Nanobody variants against human spectrin beta chain, non-erythrocytic 5 (SPTBN5)

SPTBN5 target sequence: TPTMEGSLEFKQHLLPGGRQPSSSSWDSCRGNLQGSSLSLFLDERMAAEKVASIALLDLTGARCERLRGRHGRKHTFSLRLTSGAEILFAAPSEEQAESWWRALGSTAA

Starting nanobody, numbered sequentially like the target: DVQLVESGGGLVQPGGSLRLSCAASGFIFKSYAVGWFRQAPGKEREFIGGISWRGNWGVYAVSVKGRFTISRDNSKNTLYLQMNSLRPEDTAVYYCAAKTNFSFELPSDYDYWGQGTLVTVSS

Folding the sequences together gives this model.
């Protein structure tokens, strides 16, 4: 049973080393947090079948911050990886963004 | 079996254009971020750029930004590289590669690689 799961939008804000991507846009996924691992799937069917995740992130050492509606979305938070990369996430509601932030923050610590 | 097969390489004059293709099979292409690398004789493999799962955003090395464009067609399992304003220093073997995670730029992060296609830019 996952610690947290749900629909998310995500956007690559910074690349490894803190570099900006040449273009960036919001993309959608289904997130699944299990222990210290966050899996992202392209859609709900792939998440349910646990097939071909688009990303598997180890959250050890990562930092999570609430952004409160920045970058063109309302319910946002960020995940800063030890590589210097930063991914922005948006949840469907403020309540869900808060839940993600708390779950990710406690896992990253 | 997983395959990535590059095509479209050849000889082109400076200032010219060339379009490379990379045909994917044996894996769920749309679930992979994909990128292009190149390797000139005697040099290390250099990241050129990468593009997201749905093709809606990407990243480019400074050396090619504004001249090269990466695109993908998930219905055809194909990745493309449009190269414009080619220079002699673009001469290299070009490789496509696929991965599942976010960072595009390190060769060690890619799961699958093509065999390469040679591009020569010369008068």
């Amino acid at each position: 049973t996952p610690t947290m799961e749900g629909s998310l939008e995500f956007k690559q804000h910074l690349l490894p080393g803190g570099r900006q991507p040449s273009s960036s846009s919001w993309d959608s996924c289904r997130g699944n947090l299990q222990g210290s691992s966050l899996s992202l799937f392209l859609d709900e069917r792939m998440a349910a079948e646990k097939v071909a995740s688009i990303a598997l992130l180890d959250l050890t050492g990562a930092r999570c911050e609430r952004l409160r509606g920045r970058h063109g979305r309302k319910h946002t938070f960020s995940l800063r990886l030890t590589s210097g990369a930063e991914i922005l996430f948006a949840a469907p509601s403020e309540e869900q963004a808060e839940s993600w932030w708390r779950a990710l923050g406690s896992t990253a610590a | 079996d997983v395959q990535l097969v590059e095509s479209g390489g050849g000889l082109v004059q400076p200032g010219g254009s060339l379009r490379l293709s990379c045909a994917a099979s044996g894996f769920i292409f749309k679930s992979y971020a994909v990128g292009w690398f190149r390797q000139a004789p005697g040099k290390e493999r250099e990241f050129i750029g990468g593009i997201s799962w749905r093709g809606n955003w990407g990243v480019y090395a400074v050396s090619v930004k504004g001249r090269f464009t990466i695109s993908r067609d998930n219905s055809k399992n194909t990745l493309y590289l449009q190269m414009n304003s080619l220079r002699p220093e673009d001469t290299a073997v070009y490789y496509c590669a696929a991965k599942t995670n976010f960072s595009f730029e390190l060769p060690s992060d890619y799961d699958y690689w093509g065999q390469g296609t040679l591009v020569t830019v010369s008068s």

All structures and binding changes described here came from computational predictions of the interface, not from measurement.

1. G58S, in the nanobody's CDR2, raised computed binding. Glycine had hydrogen-bonded to target S22 and S23 through its backbone. Serine kept those bonds and added one from its hydroxyl to S23, which probably helped secure this polar loop. Nearby, binder N56 gained contacts with target S25 and D27, while binder I28 lost its packing against target M46 and A52. The mutant became the current lead.

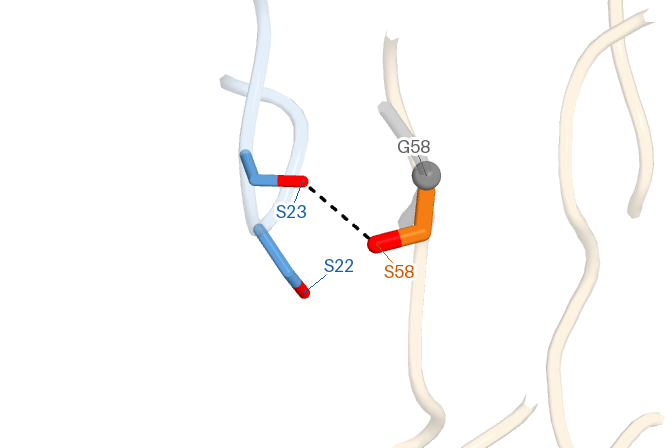
G58S, with the old side chain in gray, the new one in orange and target S22 and S23 in blue. These views use one predicted model apiece and draw its polar contacts as dashes; some don't hold up in repeat predictions, and the text doesn't count them.

2. S103M, in CDR3, was strongly disfavored by the calculation. The small serine had rested against target P16, whereas the methionine mutant could not be placed reliably on the target. The longer side chain may have lacked room beside that loop, but there were no dependable contacts to confirm this. S103 was retained.

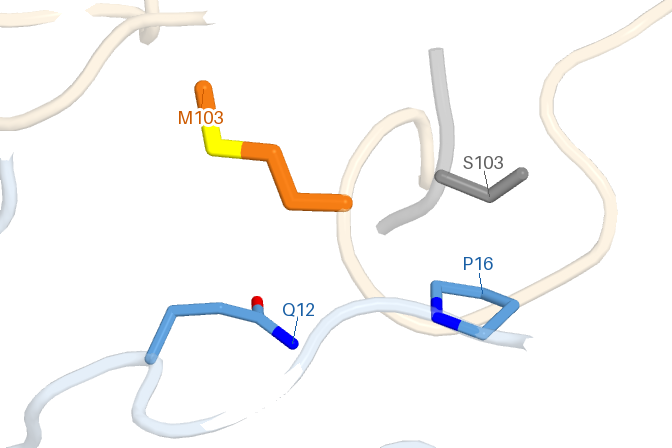
S103M, shown with target Q12 and P16.

3. N56H, in CDR2, underperformed by a wide margin in silico. The asparagine side chain had hydrogen-bonded to target S25 and the backbone of W26. Histidine lost those bonds, kept the ones made by its own backbone, and lay against target F10, S25 and D27. Binder V59 and S103 also lost contact with target P21 and P16, respectively, suggesting that the ring unsettled the surrounding fit. The mutation was dropped.

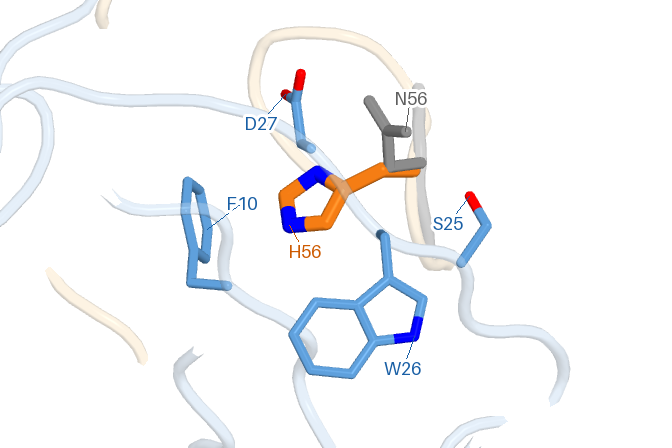
N56H, shown with target F10, S25, W26 and D27.

4. N56Y left computed binding about the same. Tyrosine also gave up asparagine's side-chain hydrogen bonds while preserving the backbone bonds to target S25, and it packed against W26 and D27. That packing, with an added bond from binder W53 to the backbone of target I54, may have offset the loss. Bulk alone therefore seemed unlikely to explain the histidine result. The current lead was unchanged.

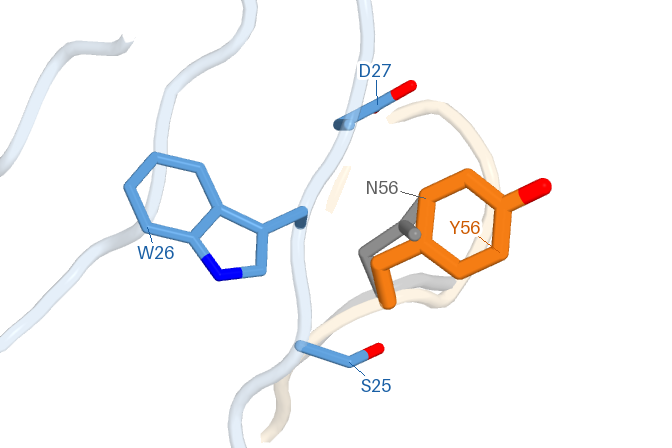
N56Y beside target S25, W26 and D27.

5. N56K was favored by the calculation. Lysine retained the backbone bonds to target S25 and the packing against D27, but not asparagine's side-chain hydrogen bonds. A positive charge beside the acidic D27 was a plausible advantage over the other residues tried here, although lysine formed no salt bridge in the model. G58S/N56K became the current lead.

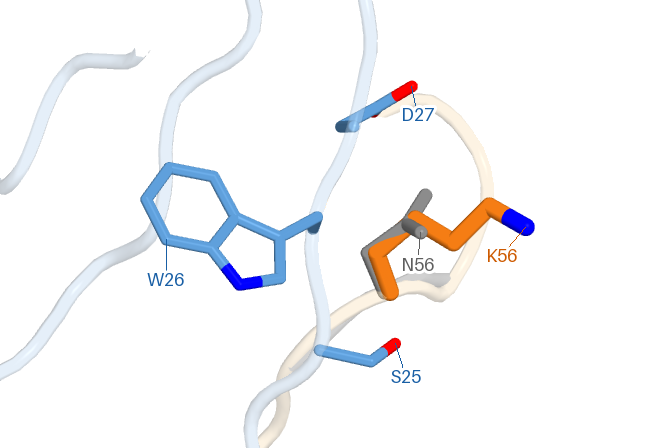
N56K beside target S25, W26 and D27.

6. With N101A, in CDR3, computed binding fell sharply. Asparagine had lain along a target strand, pairing backbone to backbone with I54, packing against A55 and hydrogen-bonding through its amide to the backbone of L56. Alanine made no persistent contact, and binder S31 lost its hold on target A52. The amide thus appeared to anchor more than its own position, and N101 was kept.

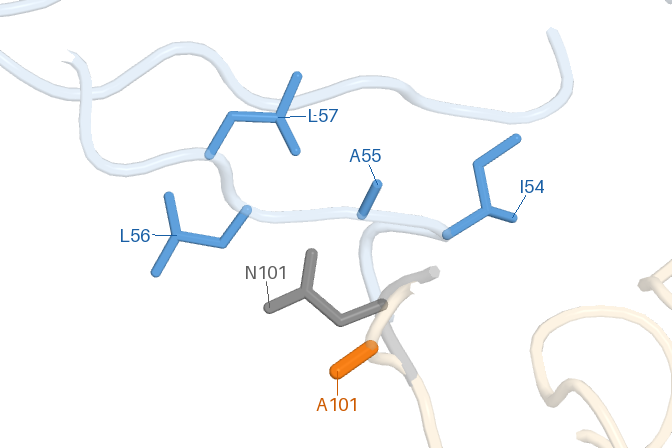
N101A, shown with target I54, A55, L56 and L57.

7. W57Y, in CDR2, outperformed the current lead in silico. Both aromatic residues packed against target Q12 and S24, so this comparison offered no clear explanation. A smaller ring bearing a hydroxyl may simply have suited these polar neighbors better. The mutation was carried forward with G58S and N56K.

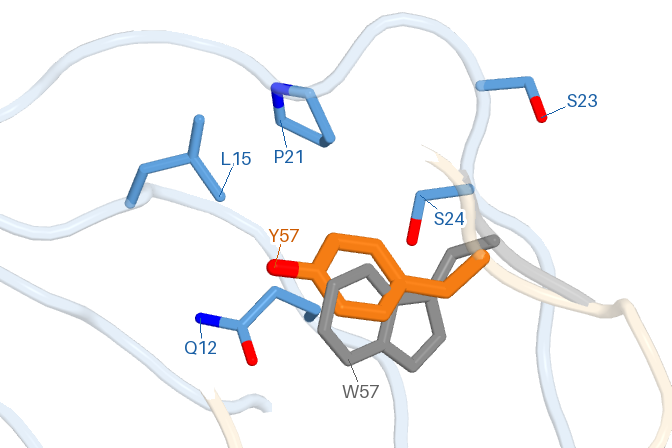
W57Y among target Q12, L15, P21, S23 and S24.

8. F104Q, in CDR3, made little difference to predicted binding. Neither phenylalanine nor glutamine engaged the target consistently, which probably explained why a polar side chain could replace a hydrophobic one. Elsewhere, packing gained at target A52 and L56 accompanied contacts lost along target P21 to S23. The mutation was not adopted.

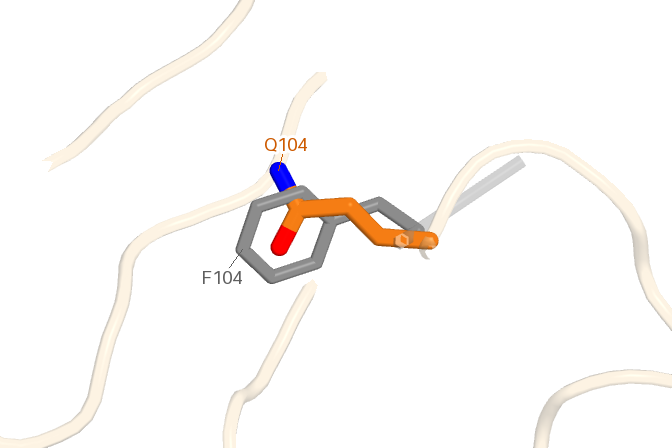
F104Q, with no target residue near enough to be drawn.

9. S58N, in CDR2, was essentially neutral in the calculation. Asparagine preserved the backbone pairing with target S22 and S23, and its side chain bonded to the backbone of S23 in place of serine's bond to that residue. Either small polar side chain seemed able to serve this loop. Serine stayed in the current lead.

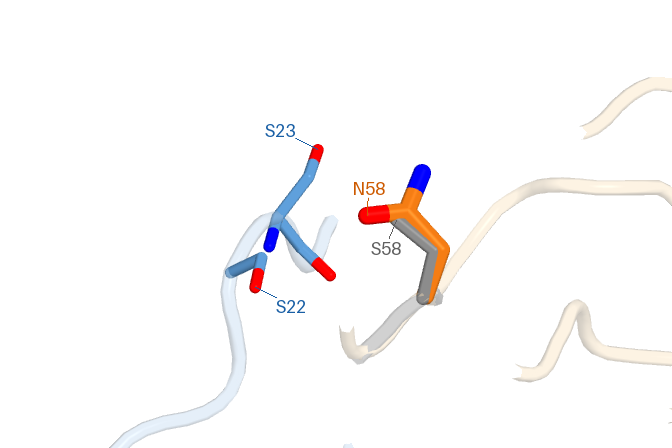
S58N beside target S22 and S23.

10. F104G was expected neither to help nor to hurt appreciably. Glycine, like phenylalanine, had no lasting contact with the target, although neighboring binder S103 gained a hydrogen bond to target Q12. That the whole side chain could be removed suggested that the phenyl ring contributed little to the interface. The current lead stood.

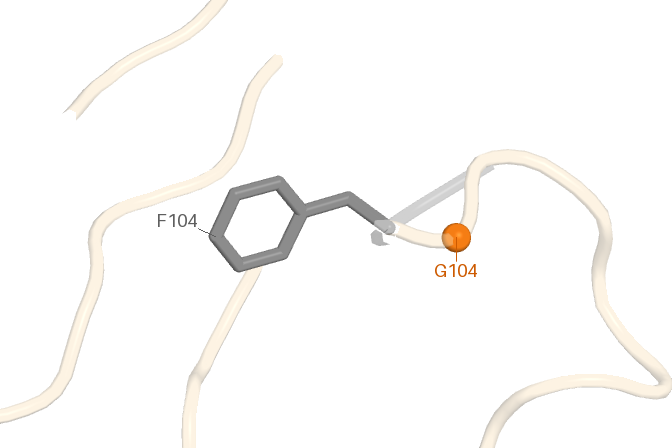
F104G, with no target residue close enough to appear.

11. Computed binding went up with F104W. Where phenylalanine had found no steady partner, tryptophan hydrogen-bonded to target Q12. The backbone of binder F102 also gained a bond to Q12, and binder T100 packed against target I54, although binder S58 lost its side-chain bond to target S23. The rigid indole probably presented a donor where the flexible glutamine had not. The mutation joined the current lead.

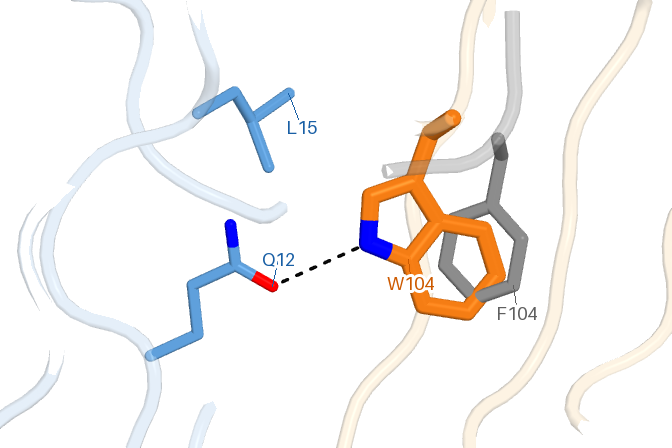
F104W, shown with target Q12 and L15.

12. N101Y, in CDR3, was expected to hurt binding severely. Tyrosine lay against target L56 and L57 but lost asparagine's hydrogen bonds to the backbone of I54 and L56. In CDR1, binder S31 separated from target A52, and binder K30 came close to the similarly charged target R45. The large ring apparently shifted the nanobody without making up for the lost bonds. The mutant was set aside.

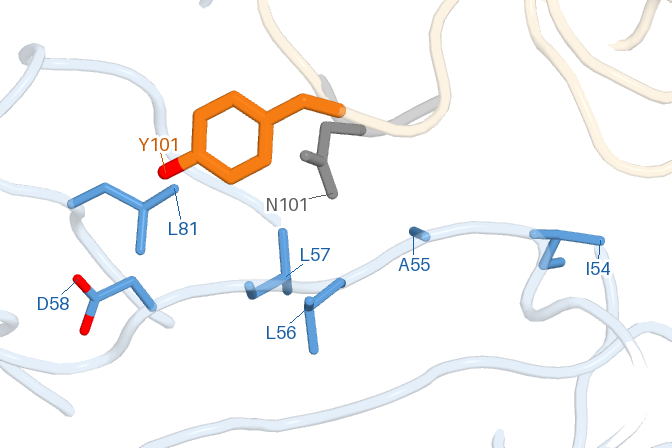
N101Y among target I54, A55, L56, L57, D58 and L81.

13. I28W, in CDR1, performed on a par with the current lead in silico. Isoleucine had only grazed target M46 and A52, whereas the larger tryptophan packed against both. However, binder V59 and Y60 lost their contacts with target P21 and S22, so a gain in one patch may have been cancelled in another. I28 was retained.

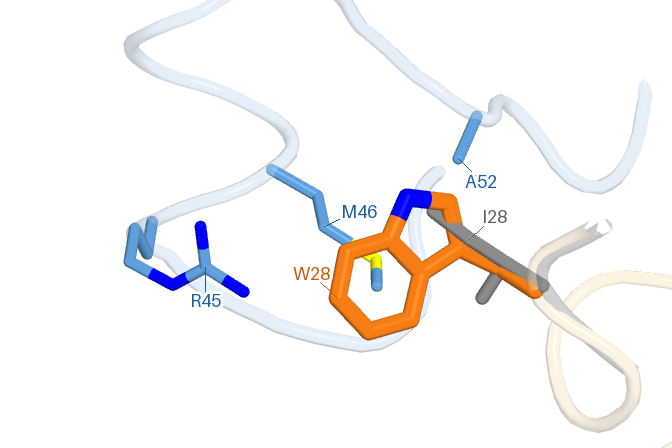
I28W, shown with target R45, M46 and A52.

14. The calculation heavily disfavored N101V, in CDR3. Valine touched target I54 but reproduced neither of asparagine's hydrogen bonds to the strand. Binder S31 moved from target A52 toward D43 and M46, and binder K30 left target L42. As with alanine and tyrosine, removing the amide seemed to disturb the placement of CDR1 as well. The mutation was not kept.

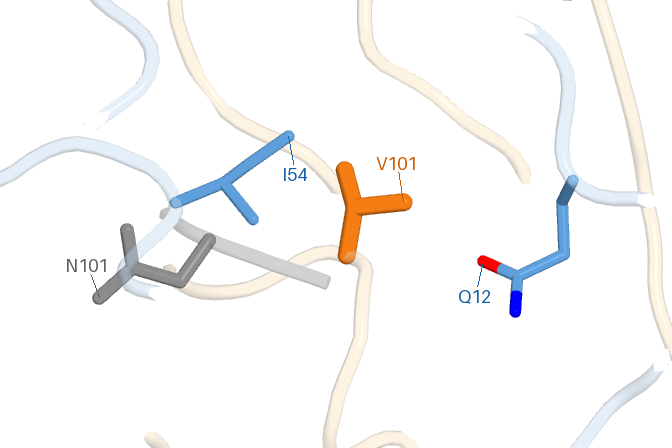
N101V, with the previous binder overlaid on the new pose and target Q12 and I54 shown.

The best design of the series was N56K/W57Y/G58S/F104W. It far outperformed the starting nanobody in silico, and its interface was predicted with confidence.

Its sequence: DVQLVESGGGLVQPGGSLRLSCAASGFIFKSYAVGWFRQAPGKEREFIGGISWRGKYSVYAVSVKGRFTISRDNSKNTLYLQMNSLRPEDTAVYYCAAKTNFSWELPSDYDYWGQGTLVTVSS

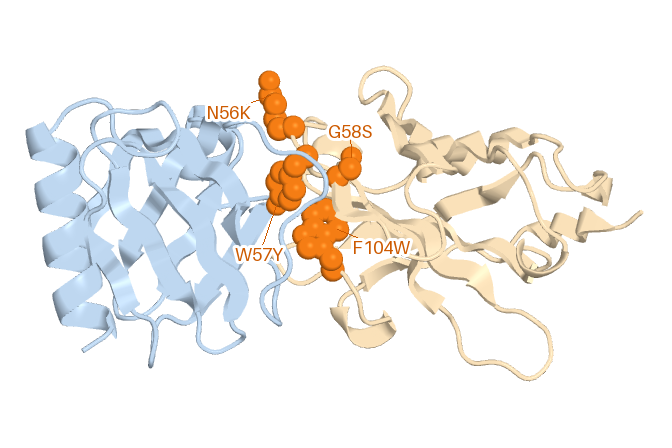
The whole final complex, with the target in pale blue, the binder in pale orange and side chains that differ from the start as orange spheres.

Against this target, the predictions favored a binder that combined hydrogen bonds to the target's backbone with aromatic packing, mainly through CDR2 and CDR3. In CDR3, they favored asparagine at 101 along the target's I54 to L56 strand, serine over methionine at 103, and tryptophan at 104 as a donor to target Q12. In CDR2, they favored lysine at 56 beside target D27, tyrosine at 57 against target Q12 and S24, and a small polar residue, serine or asparagine, at 58.

Several other binder residues carried the modelled interface but were never varied, so their preferences remained untested. F102 lay against target F10, Q12, L40, A55, L57 and I87, a largely hydrophobic patch, and binder W53 covered target F10 and I54. Binder R54 and E105 formed salt bridges with target D27 and R19, respectively.

The predictions argued against replacing binder N101, and against methionine at 103 or histidine at 56. Extra bulk at binder position 28 brought no net benefit, suggesting that new packing was of little value when contacts elsewhere were lost with it.